Biochemist: The target is the muscle-like fatty acid-binding protein from Schistocerca.

Target sequence: MSLEECVGLRYKLEKAADDNFDEIMGALGVNYVLRKLGNLVTPVMELLRDGDEWTVKVTMVVLNTVTTFRLGQEFDNVTPDGRRVKTTVTREGNKLFIVERGDKVFKSVLEFSPEELVTVGELDNIVCRRRYKVIK

Starting minibinder sequence: SKYNLNSKKLKSYLKQFKALKKEIEEKAEPTEEDKEVLEYTEDFIEQLENGVDNPEKFLDAILDAAKKFSESEGEYAEKLITILFEIAADQ

A model of the two together, with the target as the first chain:
Amino acid sequence: MSLEECVGLRYKLEKAADDNFDEIMGALGVNYVLRKLGNLVTPVMELLRDGDEWTVKVTMVVLNTVTTFRLGQEFDNVTPDGRRVKTTVTREGNKLFIVERGDKVFKSVLEFSPEELVTVGELDNIVCRRRYKVIK
Amino acid sequence: SKYNLNSKKLKSYLKQFKALKKEIEEKAEPTEEDKEVLEYTEDFIEQLENGVDNPEKFLDAILDAAKKFSESEGEYAEKLITILFEIAADQ
């Protein structure tokens, strides 16, 4: 399967216990209340493409982010929780590898398929795995 | 407590809640959700006007409201939740 087959699909977070989201956000320095509020939302992710420019849209109640990039080209970014970082995105098959370089280096992998998106974030020895299901 | 409310910003939050309350009250045909948002907004106004003596209770109220409206696409629910996230981000 290819990443291009997943362009335009909408992926909604499927909440699960023990995904370490609170722990990894805490390690990134996100305050307690903001972590708890962030843990209540169920974002929708969508991948778009226009030529060699890729876009990741993240839609939440309080925030919509649109991040456009070219593979392998570092860019300045502000994360939803407010961290100013330099981001590089690379691709291998149906996976995007994201490195966010700020005060800490946060790495994540987004694995797209026609049925679901699986995200794995890693910081220190904390691994946060989340699953998003395709919605209509 | 680790979570201190900035007293100068409290007046700004109160002004924002009161503006939201006025918007909802001026709507000719409010929905059931609009009325629920109004009730939560009035509760936050009351808490801020009486002084926040227990920050943990106030933060619990924020989380309760966010849980109630977290999946809403309603205009006023979004405005309320935005104010609440601003308060949380200022902690």

Structural biologist: All structures and outcomes here are computed predictions, untested by experiment.

Biochemist: What does Leu63Gln/Ala88Met do to the binder?

Structural biologist: Predicted binding is reduced. Originally, binder Leu63 in helix 3 rests against target Lys36 and Leu37, while Ala88 in helix 4 touches target Val33 and makes a backbone hydrogen bond to Asn31. The variant cannot be placed reliably, and this pair does not separate the two effects.

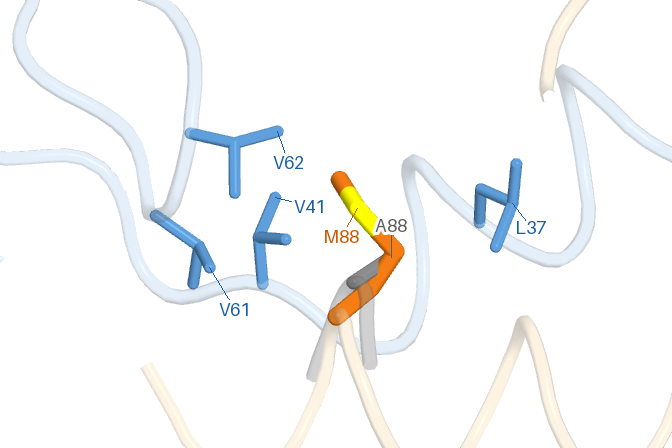
Ala88Met, with the old binder overlaid on the new pose, shows the old side chain in gray, the new in orange, and target Leu37, Val41, Val61 and Val62 in blue. In every panel, a dashed line is a polar contact in that particular model; the text follows the consensus of the predictions, so the two can differ.

Biochemist: What about Lys67Leu?

Structural biologist: It ranks lower than the start. Lys67 in helix 3 lies against target Leu40, probably through its hydrocarbon stem. Leucine might seem a suitable partner, but the new pose is too uncertain to explain the loss.

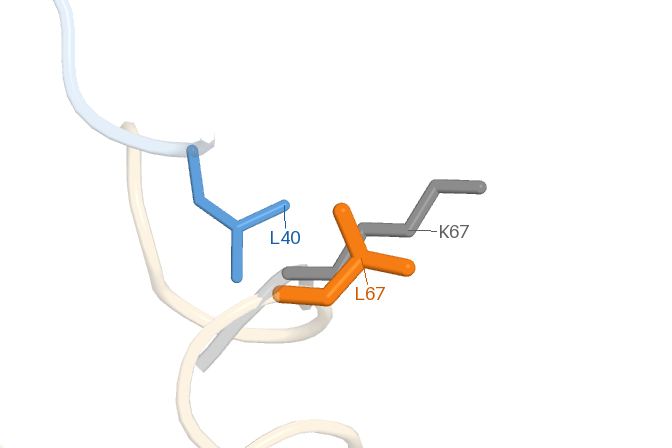
Lys67Leu is shown with target Leu40.

Biochemist: And Ala28Gly/Ala88Leu?

Structural biologist: That design underperforms in silico. Binder Ala28 sits in a loop with no consistent target contact, whereas Ala88 meets target Asn31 and Val33. No dependable pose emerges, and either a looser loop or added bulk could be responsible.

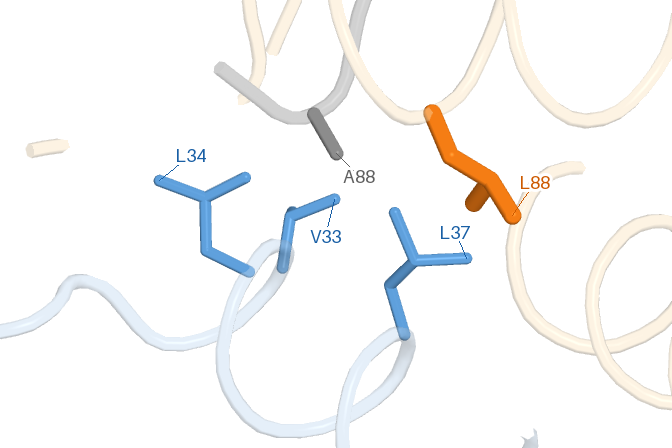
Ala88Leu is shown with target Val33, Leu34 and Leu37.

Biochemist: How does Ala66Arg fare?

Structural biologist: It is predicted to bind far worse. Ala66 in helix 3 only grazes target Leu37 and Leu40. The variant's placement is uncertain, but a long, charged side chain plausibly fits badly beside those leucines.

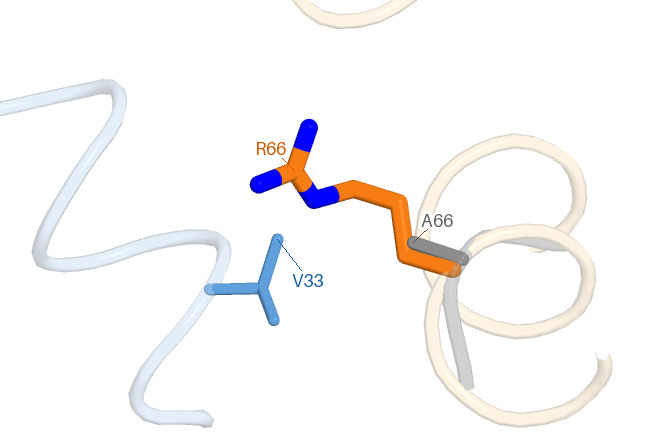
Ala66Arg is shown with target Val33, the old binder overlaid on the new pose.

Biochemist: What does Ala88Leu do alone?

Structural biologist: It is predicted to destabilize the complex, even with the loop untouched, and gives no reliable pose. Alanine's small size may be what lets the binder backbone approach target Asn31 for a hydrogen bond.

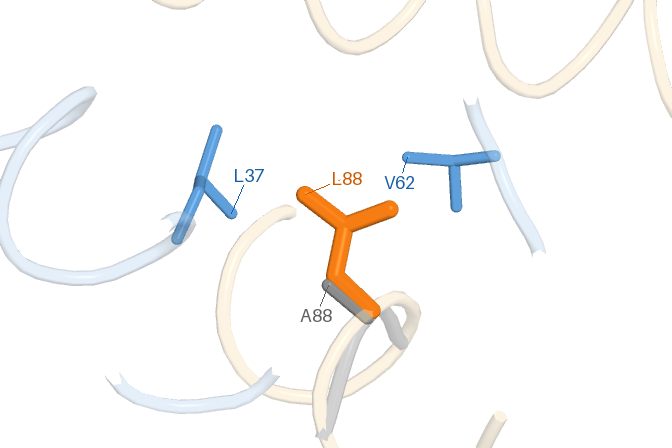
Ala88Leu is shown with target Leu37 and Val62, the old binder overlaid on the new pose.

Biochemist: And Phe85Leu?

Structural biologist: This ranks lower, so the start remains the working design. Phe85 in helix 4 spans target Leu34 and Leu37 on a helix and Val62 on a loop. Leucine may be too small to bridge them, though its own contacts are unresolved.

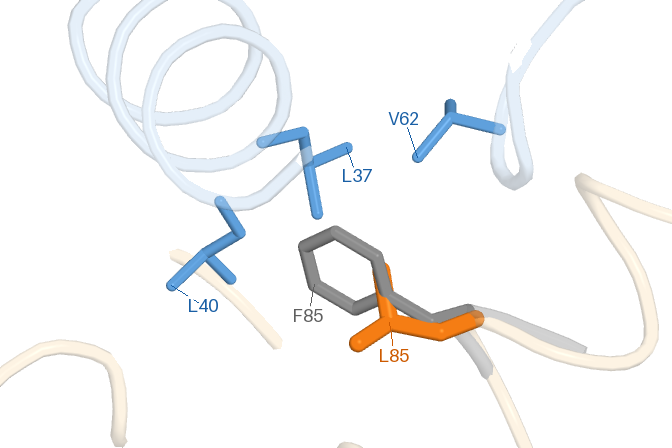
Phe85Leu is shown with target Leu37, Leu40 and Val62, the old binder overlaid on the new pose.

Biochemist: What happens with Leu63Asn?

Structural biologist: Predicted binding is reduced, and the binder has no clear placement. Its leucine offers a nonpolar surface to target Leu37 and Lys36, which the polar asparagine probably cannot match.

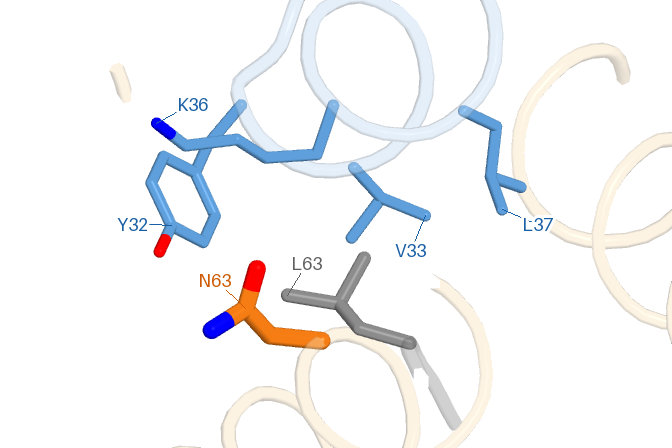
Binder Leu63Asn is shown with target Tyr32, Val33, Lys36 and Leu37.

Biochemist: What about Glu78Lys/Ile81Leu?

Structural biologist: The pair is predicted to bind far better and becomes the working design. Both sit in helix 4, facing a target loop. Glu78 brushes target Val61, and Lys78 brushes Val62 as well. Ile81 presses against both valines, Leu81 against Val61 alone, and binder Gln91 gains contact with target Val33. These modest shifts do not explain so large a gain, and neither replacement can be credited separately.

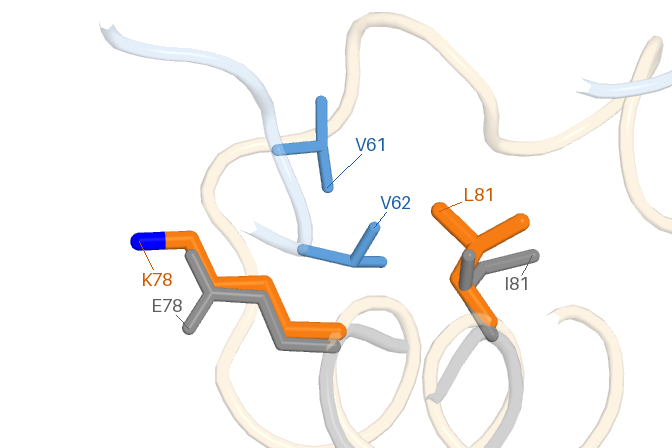
Glu78Lys/Ile81Leu is shown with target Val61 and Val62.

Biochemist: How does Gln91Phe compare with that?

Structural biologist: It underperforms in silico. Either residue at the binder's tail touches target Val33, so the ring finds no new partner. Meanwhile binder Phe85 loses target Val41, which may contribute to the decline.

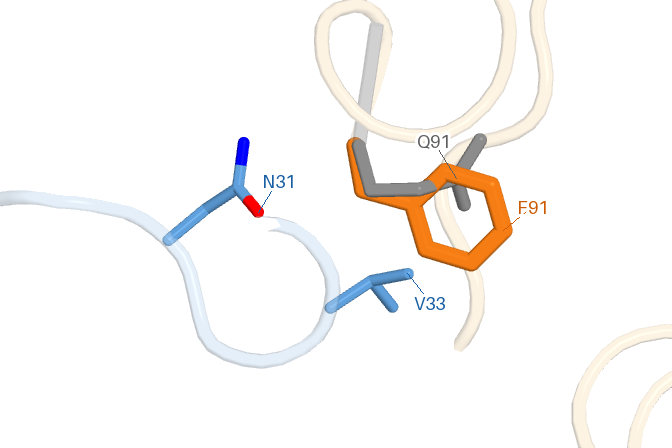
Gln91Phe is shown with target Asn31 and Val33.

Biochemist: And Phe85Tyr?

Structural biologist: It is predicted to bind worse. Tyrosine keeps target Leu34 and Val62, reaches target Leu63 and hydrogen bonds to the backbone of Pro80. However, it gives up Leu37 and Val41, and binder Gln91 leaves target Val33. The new hydrogen bond apparently does not repay the lost nonpolar packing.

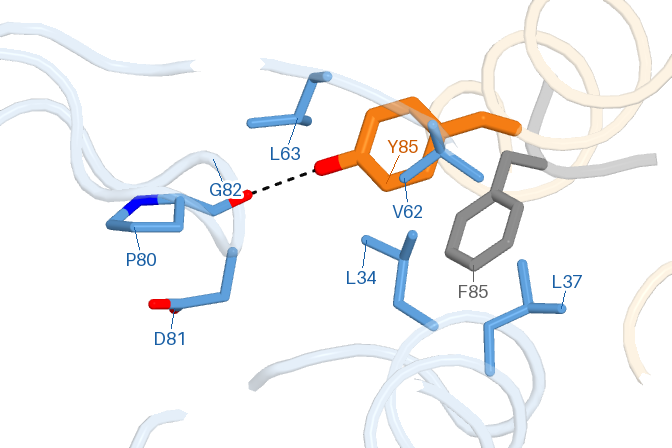
Phe85Tyr is shown with target Leu34, Leu37, Val62, Leu63, Pro80, Asp81 and Gly82.

Biochemist: What does Leu59Ile do?

Structural biologist: Predicted binding is improved, and the replacement is carried forward. In the working design, Leu59 in helix 3 only skims target Val33, whereas isoleucine settles against it. Branching nearer the backbone may suit this spot. Binder Ala66 also gains packing against target Leu37, and Lys78 against target Val61.

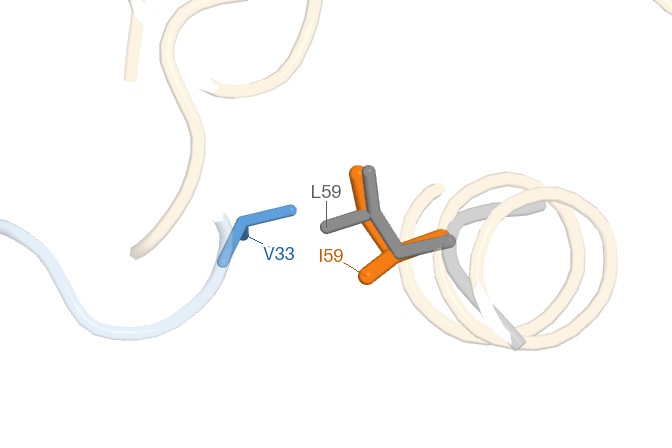
Leu59Ile is shown with target Val33.

Biochemist: What about Phe85Tyr/Ala88Ile?

Structural biologist: That design ranks far lower. Beforehand, Phe85 nestles among target Leu34, Leu37, Gly38, Val41 and Val62, while Ala88 meets target Val33 and Leu34 and bonds to Asn31. Afterwards there is no trustworthy pose. Enlarging both residues may crowd this face of helix 4, though isoleucine's share is unknown.

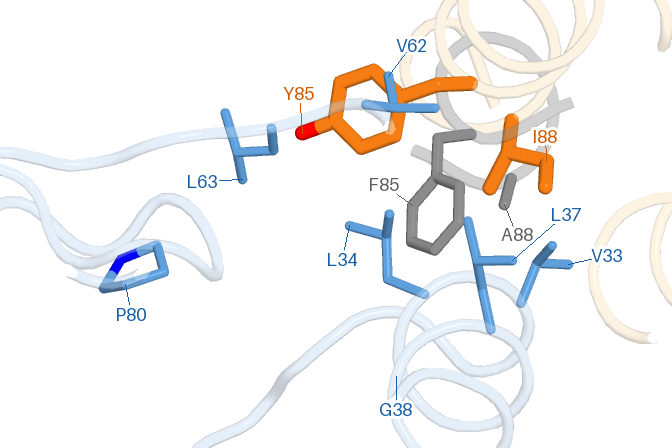
Phe85Tyr/Ala88Ile is shown with target Val33, Leu34, Leu37, Gly38, Val62, Leu63 and Pro80.

Biochemist: How does Ala88Leu fare in the current working design?

Structural biologist: Predicted binding is sharply reduced. Alanine's close fit against target Asn31, Val33 and Leu34 gives way to an uncertain pose. Every design with methionine, leucine or isoleucine here ranks lower, suggesting there is little room.

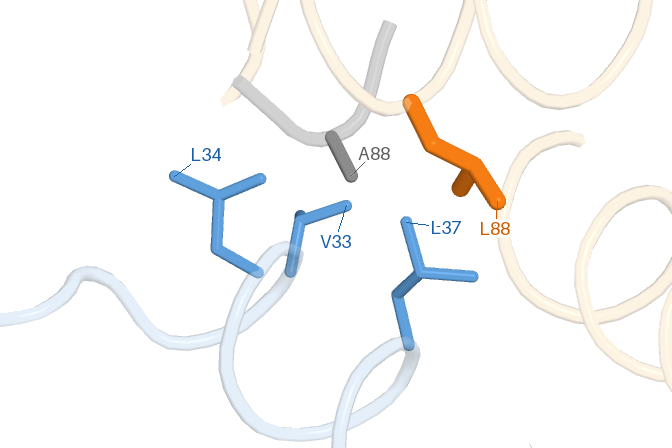
Ala88Leu is shown with target Val33, Leu34 and Leu37.

Biochemist: And Glu71Ser?

Structural biologist: Predicted binding is essentially unchanged, so glutamate stays. From a binder loop, Glu71 forms a salt bridge with target Lys12 and a hydrogen bond to Thr42, while serine holds no lasting contact. Binder Lys78 and Thr82 gain target Val62 as Leu81 and Phe85 lose it, and binder Ile62 loses target Leu37. The polar links may add little because water competes for them.

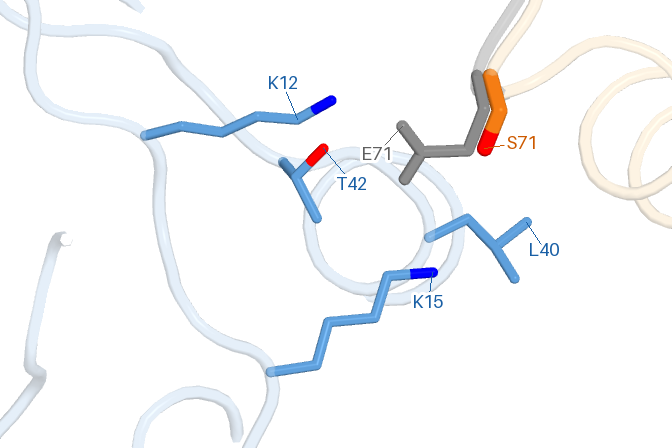
Glu71Ser is shown with target Lys12, Lys15, Leu40 and Thr42.

Biochemist: What happens with Tyr3Phe/Lys67Val?

Structural biologist: The pair is predicted to destabilize the complex. Tyr3, in a binder loop, leans on target Val33, a contact phenylalanine does not maintain. Val67 still meets target Leu40, but binder Ala66, Ser70 and Lys78 lose target Leu37, Leu40 and Val61, respectively. Either replacement could cause this loosening.

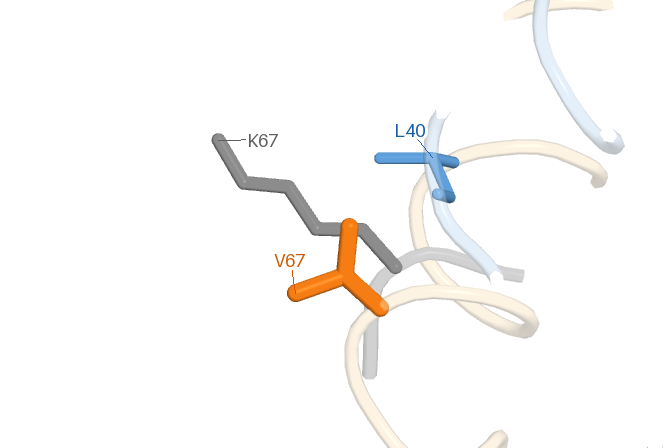
Lys67Val is shown with target Leu40.

Biochemist: What about Ala89Phe?

Structural biologist: It outperforms the working design in silico and is kept. Ala89 in helix 4 hardly reaches target Asn31 and Leu34, whereas phenylalanine lies against target Leu34, Leu63 and Asp81, probably filling unused space. Binder Lys78, Phe85 and Gln91 also gain target Val62, Leu63 and Asn31, respectively.

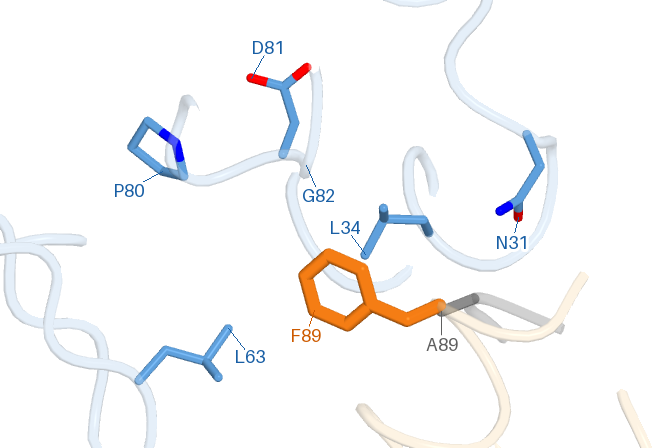
Ala89Phe is shown with target Asn31, Leu34, Leu63, Pro80, Asp81 and Gly82.

Biochemist: Which design ranks highest overall?

Structural biologist: The one carrying Leu59Ile/Glu78Lys/Ile81Leu/Ala89Phe. It is predicted to bind far better than the start, with a confidently modelled interface.

Final sequence: SKYNLNSKKLKSYLKQFKALKKEIEEKAEPTEEDKEVLEYTEDFIEQLENGVDNPEKFIDAILDAAKKFSESEGEYAKKLLTILFEIAFDQ

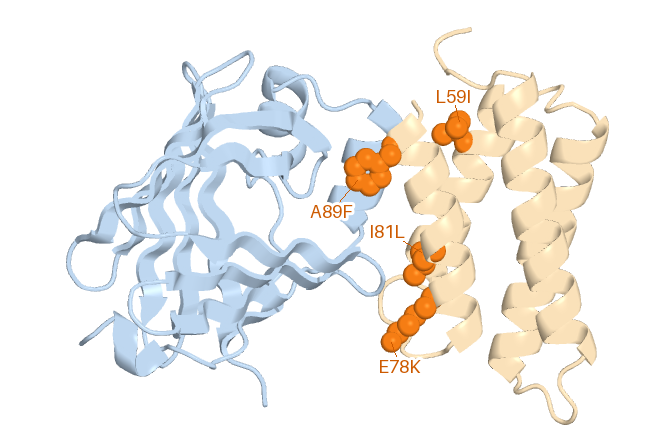
The final complex shows the target in pale blue, the binder in pale orange, and side chains that differ from the start as orange spheres.

Biochemist: So what does this target want from a binder?

Structural biologist: The predictions favor closely fitted nonpolar packing against target Val33, Leu34, Leu37 and Leu40, and the loop bearing Val61 and Val62. On binder helix 4, that means phenylalanine at 85 and 89, with a small alanine at 88 whose backbone bonds to target Asn31. Lys78 and Leu81 are favored as a pair. On helix 3, the preference is for isoleucine at 59, leucine at 63, alanine at 66 and lysine at 67, while the salt bridge from loop residue Glu71 appears dispensable.

The predictions disfavor bulk at 88, arginine at 66, a polar amide at 63, and leucine or tyrosine at 85. Greater hydrophobicity is not enough, since leucine at 67 and phenylalanine at 91 both rank lower. Added bulk seems to help where it reaches unfilled target surface, as at 89.